The target is a thioredoxin family protein from Bacillaceae.

Target sequence: MSIHNIHTTSDLNEFVEKHHVALVYLSKENCSVCHALWPKVEEQLIHYPFISTAYVHLDDAEAVPSQYEVFTVPTILIFVKGREWYRASRFIRMEELQRQFEQLKKA

Starting minibinder sequence: MKLSKDDRELIELFTIYVNNGGDVSEELHEKLKAKIDKKGSSAYDLIMAYVRDDVEKGEAKESDIDRVAENYRKFMASQ

In silico complex, binder last:
């Protein structure tokens, strides 16, 4: 599995449009919660190779928060065929996220 | 909501604790304990004010209020 590292709004827009099932992980460098959560998300995604995954570095992507209505980190967005299917911010439990991944098998 | 550096660190460590359902390293557990002990009796009020503010802003779910309170009780019982 490869993780797409995204540093611009243009690249994120292209990623979401290009991939059938897209998971977007929004993070900042100075976000300890983001860095603690990411390894667990990444490990789960190994079991769902059909999910294309982007790690967005918001420090570099100033227009993303307003365009995607993201006000805090960590935030996970999931898009199916370019349309938002799921979002969660701040308090993200792996059990809840895994249930979403299972539902996405039918997308 | 505006937080001091110490209060921000306490909130961050506790959020990690909540997100892992209390299954965290001994190092994180001891860091969180130290922050809560330093903050004292106002630690719970700080944590709950933070999560309620997040919910009001649409940045957390209403159900997160009860989950955060439950995890605080779990943490305090683990000491």
């Amino acid at each position: 599995m490869s993780i797409h590292n995204i540093h611009t709004t243009s690249d994120l827009n292209e990623f979401v449009e290009k991939h059938h099932v897209a998971l977007v992980y929004l993070s900042k460098e100075n976000c300890s919660v983001c860095h603690a959560l990411w390894p667990k998300v990444e490990e789960q995604l190994i079991h769902y190779p059909f999910i294309s995954t982007a790690y967005v570095h918001l420090d570099d992507a100033e227009a993303v928060p307003s365009q995607y209505e993201v006000f805090t980190v960590p935030t996970i967005l999931i898009f199916v065929k370019g349309r938002e299917w799921y979002r969660a911010s701040r308090f993200i439990r792996m059990e809840e996220l895994q249930r979403q991944f299972e539902q996405l098998k039918k997308a | 909501m505006k937080l001091s550096k110490d209060d921000r660190e306490l909130i961050e460590l506790f959020t990690i604790y909540v997100n892992n359902g209390g299954d965290v390293s001994e190092e994180l557990h001891e860091k969180l304990k130290a922050k809560i002990d330093k903050k004292g009796s106002s630690a719970y009020d700080l944590i709950m004010a933070y999560v309620r503010d997040d919910v009001e802003k649409g940045e957390a779910k209403e159900s997160d209020i009860d989950r955060v309170a439950e995890n605080y009780r779990k943490f305090m019982a683990s000491q």

Every structure here is computed, and every verdict on binding comes from a prediction about the interface, not from a measurement.

## Variant 1: position 12

Problem. Glu12, in the binder's first helix, hydrogen-bonds to the target's Ser32 and rests against Val33. Relative to the parent (the best design so far, here the starting one), is the glutamate 12 to leucine variant predicted to bind more tightly or more loosely?

Solution. Far more loosely. No reliable bound arrangement emerges. Leucine cannot make the hydrogen bond, and its branched shape may be too poor a fit to compensate.

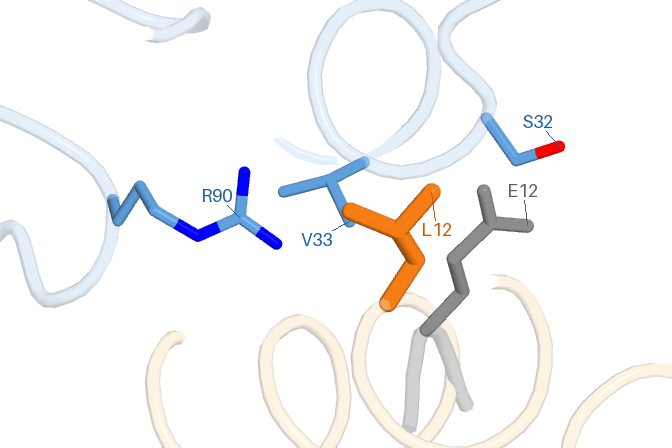
Glutamate 12 to leucine near the target's Ser32 and Val33, with the old side chain gray, the new one orange and target residues blue. Dashes in these pictures mark polar contacts in a single prediction; a bond that most other predictions lack is treated as absent in the text.

## Variant 2: position 64

Problem. Asp64, in the binder's fourth helix, lies against the target's Phe91. What is the likely effect of mutating aspartate 64 to leucine?

Solution. A large predicted loss in binding, with no dependable model of the complex. An aromatic neighbor might seem to invite leucine, but the site probably favors a short, charged side chain.

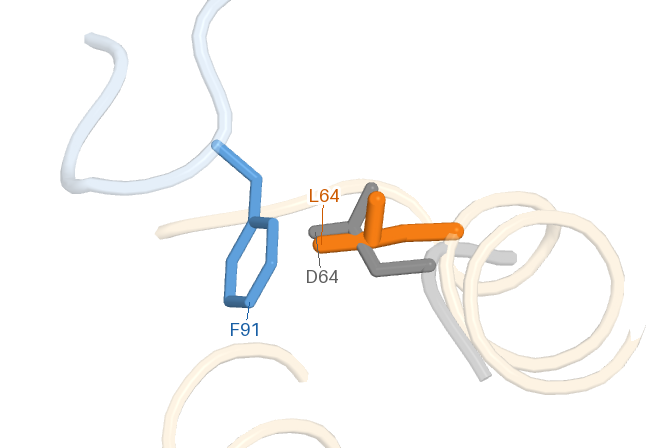
Aspartate 64 to leucine beside the target's Phe91.

## Variant 3: position 19

Problem. Asn19, in the binder's first helix, hydrogen-bonds to the backbone of the target's Arg90 and Ile92 and touches Phe91 and Ile92. Does asparagine 19 to tryptophan hurt predicted binding?

Solution. Yes, badly, and the binder's placement becomes uncertain. A small amide can both donate and accept hydrogen bonds along a backbone, an arrangement the bulky indole probably cannot reproduce.

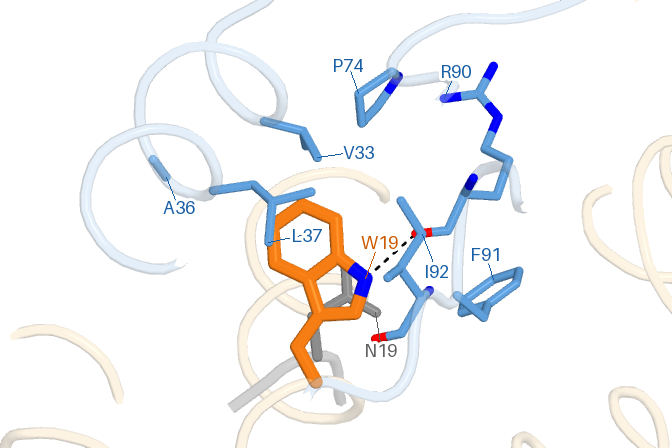
Asparagine 19 to tryptophan near the target's Arg90, Phe91 and Ile92.

## Variant 4: positions 54 and 64

Problem. Asp54, in the binder's third helix, lies against the target's Arg90 and forms a salt bridge with it, while Asp64 touches Phe91. Determine whether predicted binding rises after mutating aspartate 54 to isoleucine and aspartate 64 to leucine.

Solution. No, it falls, and no convincing complex forms. Isoleucine cannot keep the salt bridge, but Leu64 alone does even worse than this pair, so the loss cannot be assigned to Ile54.

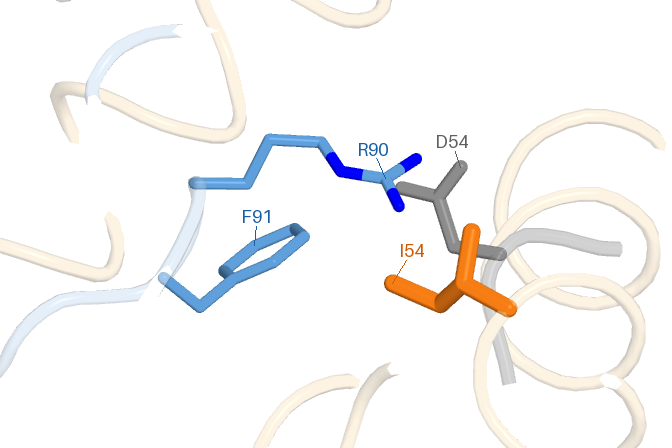
Aspartate 54 to isoleucine near the target's Arg90 and Phe91.

## Variant 5: position 12

Problem. The parent's Glu12 contacts the target's Ser32 and Val33. Is glutamate 12 to tryptophan bad news for predicted binding?

Solution. Yes, very bad news. The model finds no trustworthy way to seat the binder. As with leucine, a side chain that widens close to the backbone may fit poorly where a slender one sat.

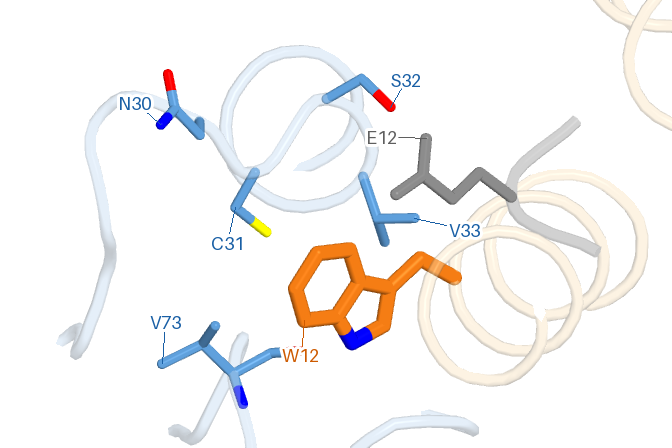
Glutamate 12 to tryptophan near the target's Cys31, Ser32 and Val33.

## Variant 6: positions 18 and 68

Problem. Val18, in the binder's first helix, only grazes the target's Phe91 and Arg93, while Val68, in the fourth, presses against Phe91. Does combining valine 18 to glutamate with valine 68 to alanine give tighter or looser predicted binding?

Solution. Much looser, with no well-defined complex. A charge near Phe91 and a smaller hydrophobic neighbor could each spoil the ring's surroundings, and this variant cannot separate the two.

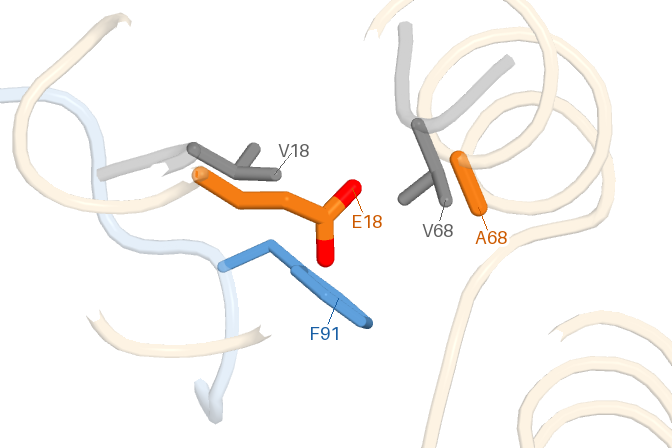
Valine 18 to glutamate and valine 68 to alanine around the target's Phe91.

## Variant 7: position 18

Problem. The binder's Val18 is just within reach of the target's Phe91 and Arg93. What is the likely effect of valine 18 to leucine?

Solution. No real change in predicted binding. Leu18 now meets Phe91, as does the binder's Tyr50, and its Asp23 gains a salt bridge to the target's Lys40. These contacts do not explain the flat result, and the parent keeps valine.

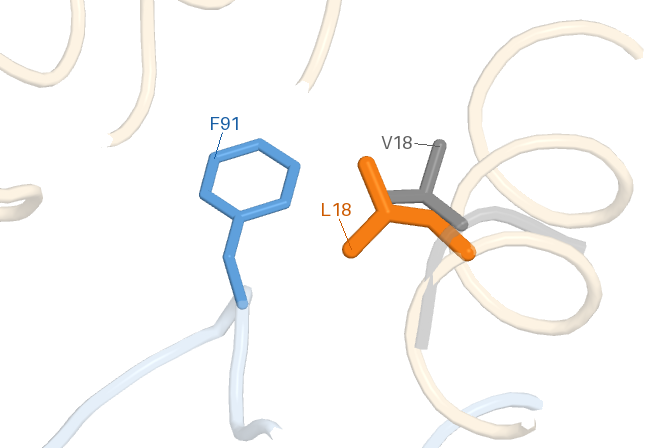
Valine 18 to leucine beside the target's Phe91.

## Variant 8: position 68

Problem. The binder's Val68 sits against the target's Phe91. Does valine 68 to phenylalanine hurt predicted binding?

Solution. Yes, it hurts, and the binding mode is left unresolved. The space around Phe91 is probably fitted to valine, so an added ring could crowd it.

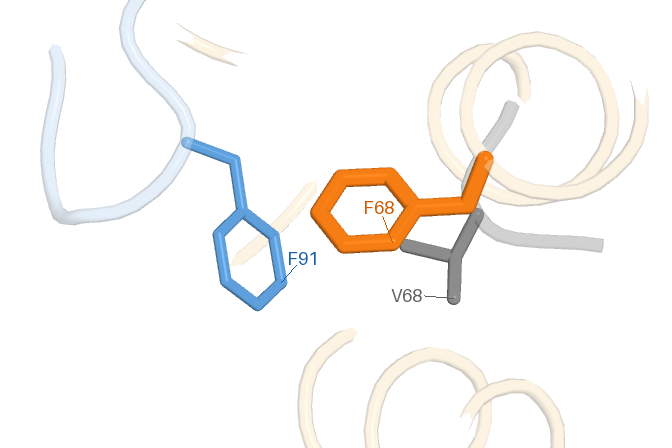
Valine 68 to phenylalanine beside the target's Phe91.

## Variant 9: position 19

Problem. The binder's Asn19 hydrogen-bonds to the target's backbone at Arg90 and Ile92. Determine whether predicted binding rises after mutating asparagine 19 to aspartate.

Solution. No, it falls steeply, and the binder cannot be placed with confidence. Aspartate keeps the size but trades a hydrogen-bond donor for a charge. Together with the tryptophan result, this suggests that the site needs both asparagine's shape and its amide.

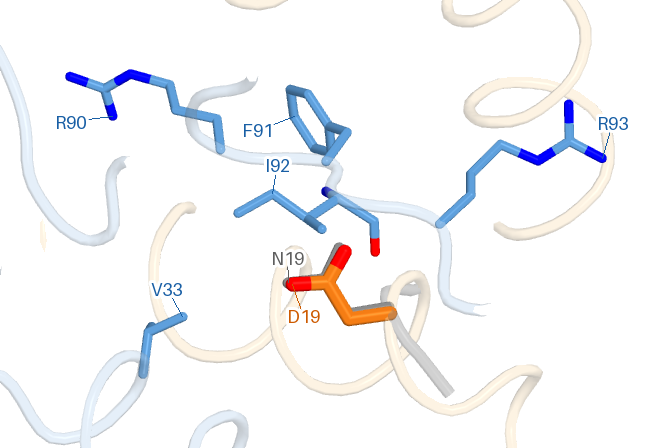
Asparagine 19 to aspartate near the target's Arg90, Phe91 and Ile92.

## Variant 10: position 59

Problem. Glu59, in a binder loop, touches the target's Phe71 and Thr72 and forms a salt bridge with Arg90. Is glutamate 59 to tyrosine bad news for predicted binding?

Solution. No, it is very good news, and this variant becomes the parent. Tyr59 gives up the salt bridge but still covers Phe71 and Thr72, while the binder's Tyr50 gains contact with Phe91. An aromatic ring probably suits this partly hydrophobic patch much better than a carboxylate.

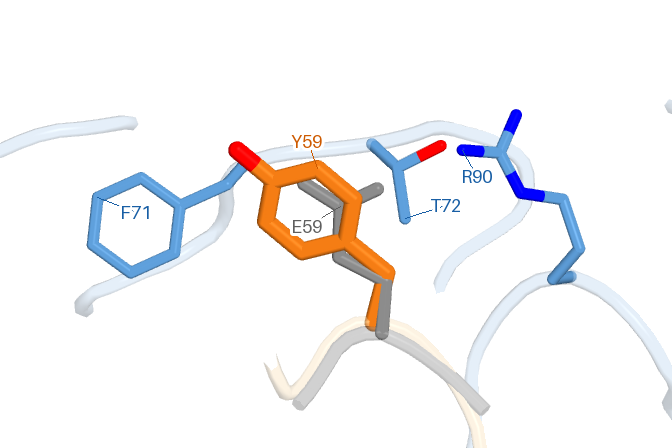
Glutamate 59 to tyrosine near the target's Phe71, Thr72 and Arg90.

## Variant 11: position 16

Problem. Ile16, in the binder's first helix, rests on the target's Val33 and Ala36. Is the isoleucine 16 to glutamate variant predicted to bind more tightly or more loosely than the parent?

Solution. Far more loosely. Glu16 still reaches Ala36 but loses Val33. It probably pays for placing a charge against a nonpolar surface that offers it no partner.

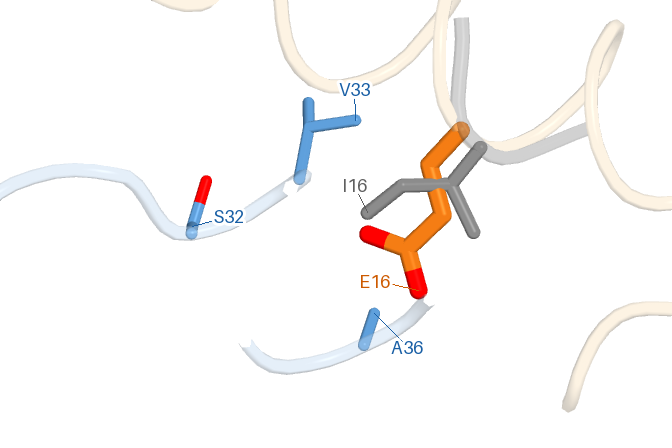
Isoleucine 16 to glutamate near the target's Ser32, Val33 and Ala36.

## Variant 12: position 64

Problem. The binder's Asp64 borders the target's Phe91. What is the likely effect of aspartate 64 to glycine?

Solution. A large predicted loss, with no credible bound structure. Glycine removes the side chain and may loosen the helix. Since leucine is also costly, aspartate itself seems to contribute something specific.

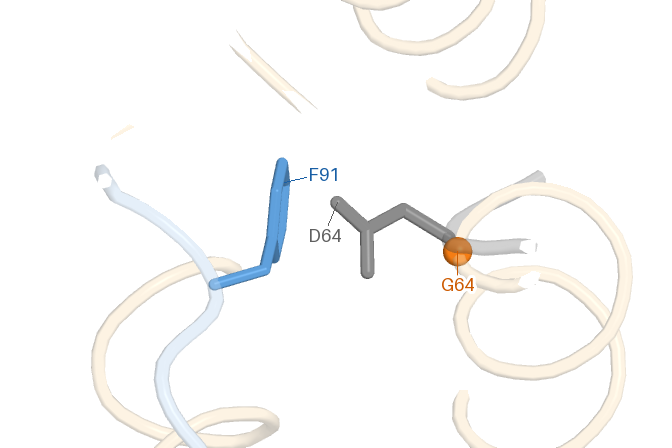
Aspartate 64 to glycine beside the target's Phe91.

## Variant 13: position 67

Problem. Arg67, in the binder's fourth helix, lies against the target's Arg93, bringing positive charges together. Does arginine 67 to tyrosine hurt predicted binding?

Solution. No, it helps, and this variant becomes the parent. Tyr67 keeps the contact with Arg93, probably replacing repulsion with a favorable meeting of ring and cation. The binder's Ser63 now hydrogen-bonds to Arg93, although its Lys61 brings another positive charge nearby. At the target's Lys40, Asp23 gains a salt bridge and Asn20 loses a hydrogen bond.

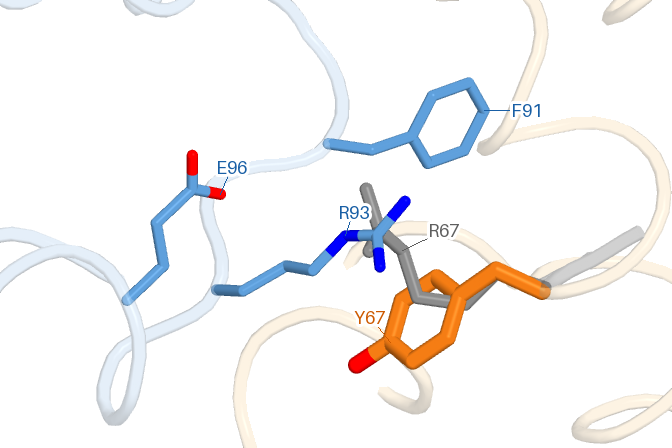
Arginine 67 to tyrosine near the target's Phe91, Arg93 and Glu96.

## Variant 14: position 12

Problem. In the current parent, Glu12 hydrogen-bonds to the target's Ser32. Determine whether predicted binding rises after mutating glutamate 12 to methionine.

Solution. No, it stays about flat, and glutamate is retained. Met12 rests against Ser32 without the hydrogen bond, so that bond appears dispensable here. Methionine shares glutamate's long, flexible shape, which leucine and tryptophan lack, though those were tried in an earlier parent.

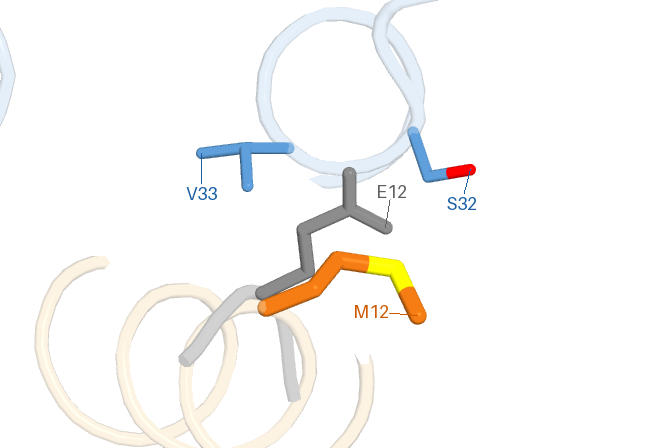
Glutamate 12 to methionine near the target's Ser32 and Val33.

## Variant 15: positions 12 and 64

Problem. The binder's Glu12 bonds to the target's Ser32, and its Asp64 touches Phe91 and now also forms a salt bridge with Arg93. Is glutamate 12 to alanine, together with aspartate 64 to glutamate, bad news for predicted binding?

Solution. Yes, very bad news. Ala12 only brushes Ser32 and Val33, while Glu64 keeps the salt bridge but leaves Phe91. The binder also loses the Asp23 bridge to Lys40, the Ser63 hydrogen bond to Arg93 and Lys61's proximity to Arg93. Too little reach at 12, too much at 64, or both could be responsible.

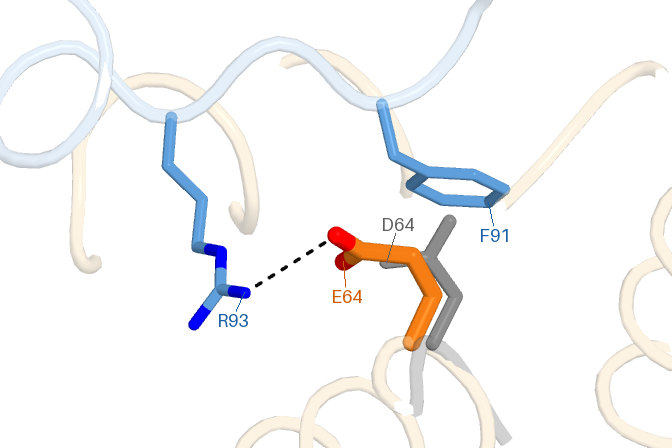
Aspartate 64 to glutamate near the target's Phe91 and Arg93.

## Variant 16: positions 20 and 50

Problem. Asn20, in the binder's first helix, touches the target's Lys40. Tyr50, in the third, hydrogen-bonds to Arg90 and lies against Arg90 and Phe91. Does combining asparagine 20 to leucine with tyrosine 50 to tryptophan give tighter or looser predicted binding?

Solution. Tighter, and both mutations pass into the new parent. Leu20 spreads across Ala36, Leu37 and Lys40, while Trp50 covers Arg90 and Phe91 without the hydrogen bond. Elsewhere, the binder's Glu12 settles against Ser32, Val18 against Phe91 and Asn19 against Leu37, while Asp54 keeps only its salt bridge to Arg90. Broader nonpolar contact is a plausible cause, but neither mutation can be credited alone.

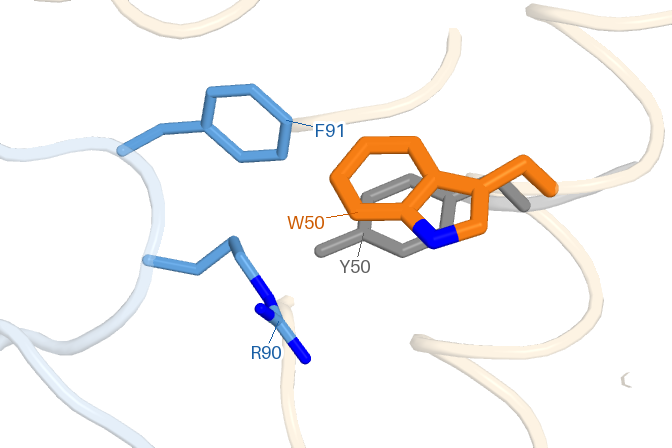
Tyrosine 50 to tryptophan near the target's Arg90 and Phe91.

## Variant 17: position 61

Problem. Lys61, in a binder loop, sits near the target's like-charged Arg93 and forms a salt bridge with Glu96. What is the likely effect of lysine 61 to leucine?

Solution. No real change in predicted binding, so lysine stays. Leu61 makes no lasting contact with the target, and the binder's Ser63 loses a backbone hydrogen bond to Arg93. The relief from repulsion may roughly cancel the lost attractions.

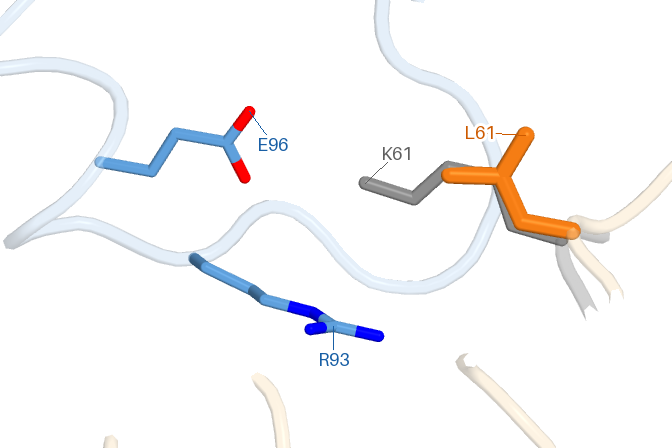
Lysine 61 to leucine near the target's Arg93 and Glu96.

## Variant 18: position 59

Problem. The binder's Tyr59 covers the target's Phe71 and Thr72. Does tyrosine 59 to phenylalanine hurt predicted binding?

Solution. No, it is essentially unchanged, and the parent keeps tyrosine. Phe59 touches the same residues, suggesting that the ring does the work and the hydroxyl adds little.

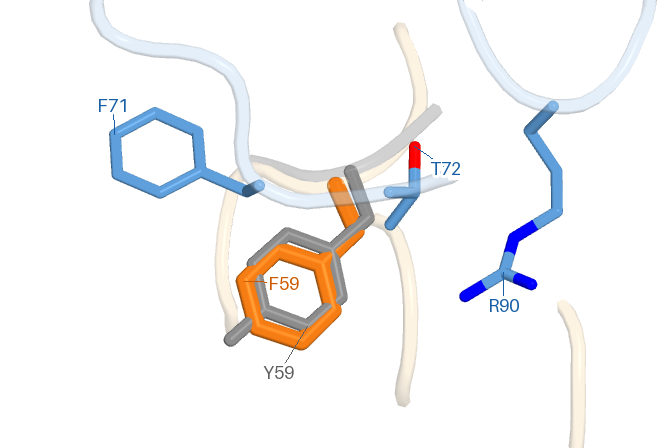
Tyrosine 59 to phenylalanine near the target's Phe71, Thr72 and Arg90.

## Variant 19: position 64

Problem. The binder's Asp64 lies against the target's Phe91 and pairs with Arg93. Determine whether predicted binding rises after mutating aspartate 64 to glutamine.

Solution. No, it falls sharply. Gln64 touches Phe91 and hydrogen-bonds to its backbone, but the salt bridge is gone. The binder's Asn19 shifts from Leu37 to Phe91, Glu12 and Ile16 lose their packing against Ser32, and Asp54 leans on Arg90 again. Across the variants at position 64, aspartate's combination of short reach and negative charge seems to matter.

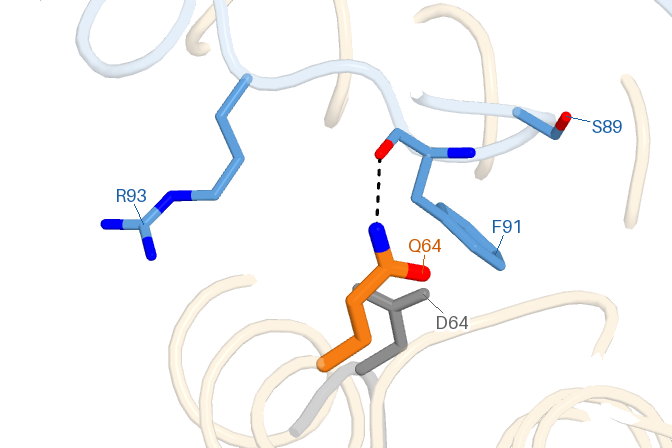
Aspartate 64 to glutamine near the target's Ser89, Phe91 and Arg93.

## The best design

Variant 16 is the best overall, with a confidently modelled interface and far better predicted binding than the starting design. It carries glutamate 59 to tyrosine, arginine 67 to tyrosine, asparagine 20 to leucine and tyrosine 50 to tryptophan.

Final sequence: MKLSKDDRELIELFTIYVNLGGDVSEELHEKLKAKIDKKGSSAYDLIMAWVRDDVEKGYAKESDIDYVAENYRKFMASQ

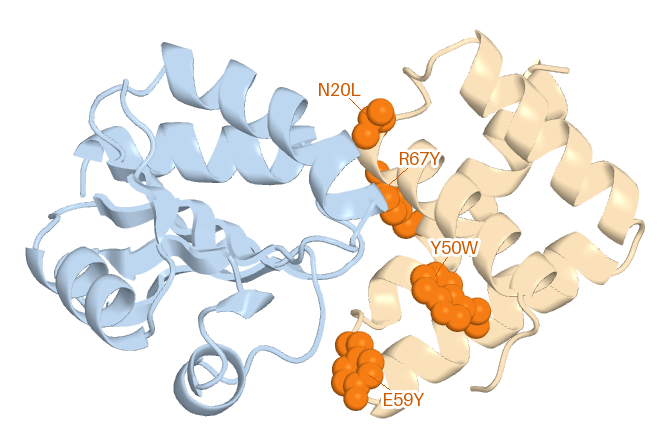
The whole final complex, with the target pale blue, the binder pale orange and the side chains that differ from the start as orange spheres.

## What the target wants

The predictions favor a binder that encloses the target's Phe91, here with Thr15, Val18, Trp50, Val51, Ala60, Asp64 and Val68, and grips the adjoining backbone with an asparagine at 19. Asn19 and Asp64 tolerate none of the replacements tried, even close relatives, and position 68 favors valine over a ring.

Around this center, the predictions favor an aromatic residue at binder position 59 for the target's Phe71 and Thr72, and tyrosine at 67 for Arg93. The target helix bearing Val33, Ala36 and Leu37 suits nonpolar partners, with Ile16 supported on its own and Leu20 only in combination with Trp50. Position 12 appears to need a long, slender side chain beside Ser32, while 18 and 61 each accept leucine without gain.

The predictions argue against a charge at 16 or 19, bulk at 12, 19 or 68, and an arginine at 67 facing the target's Arg93.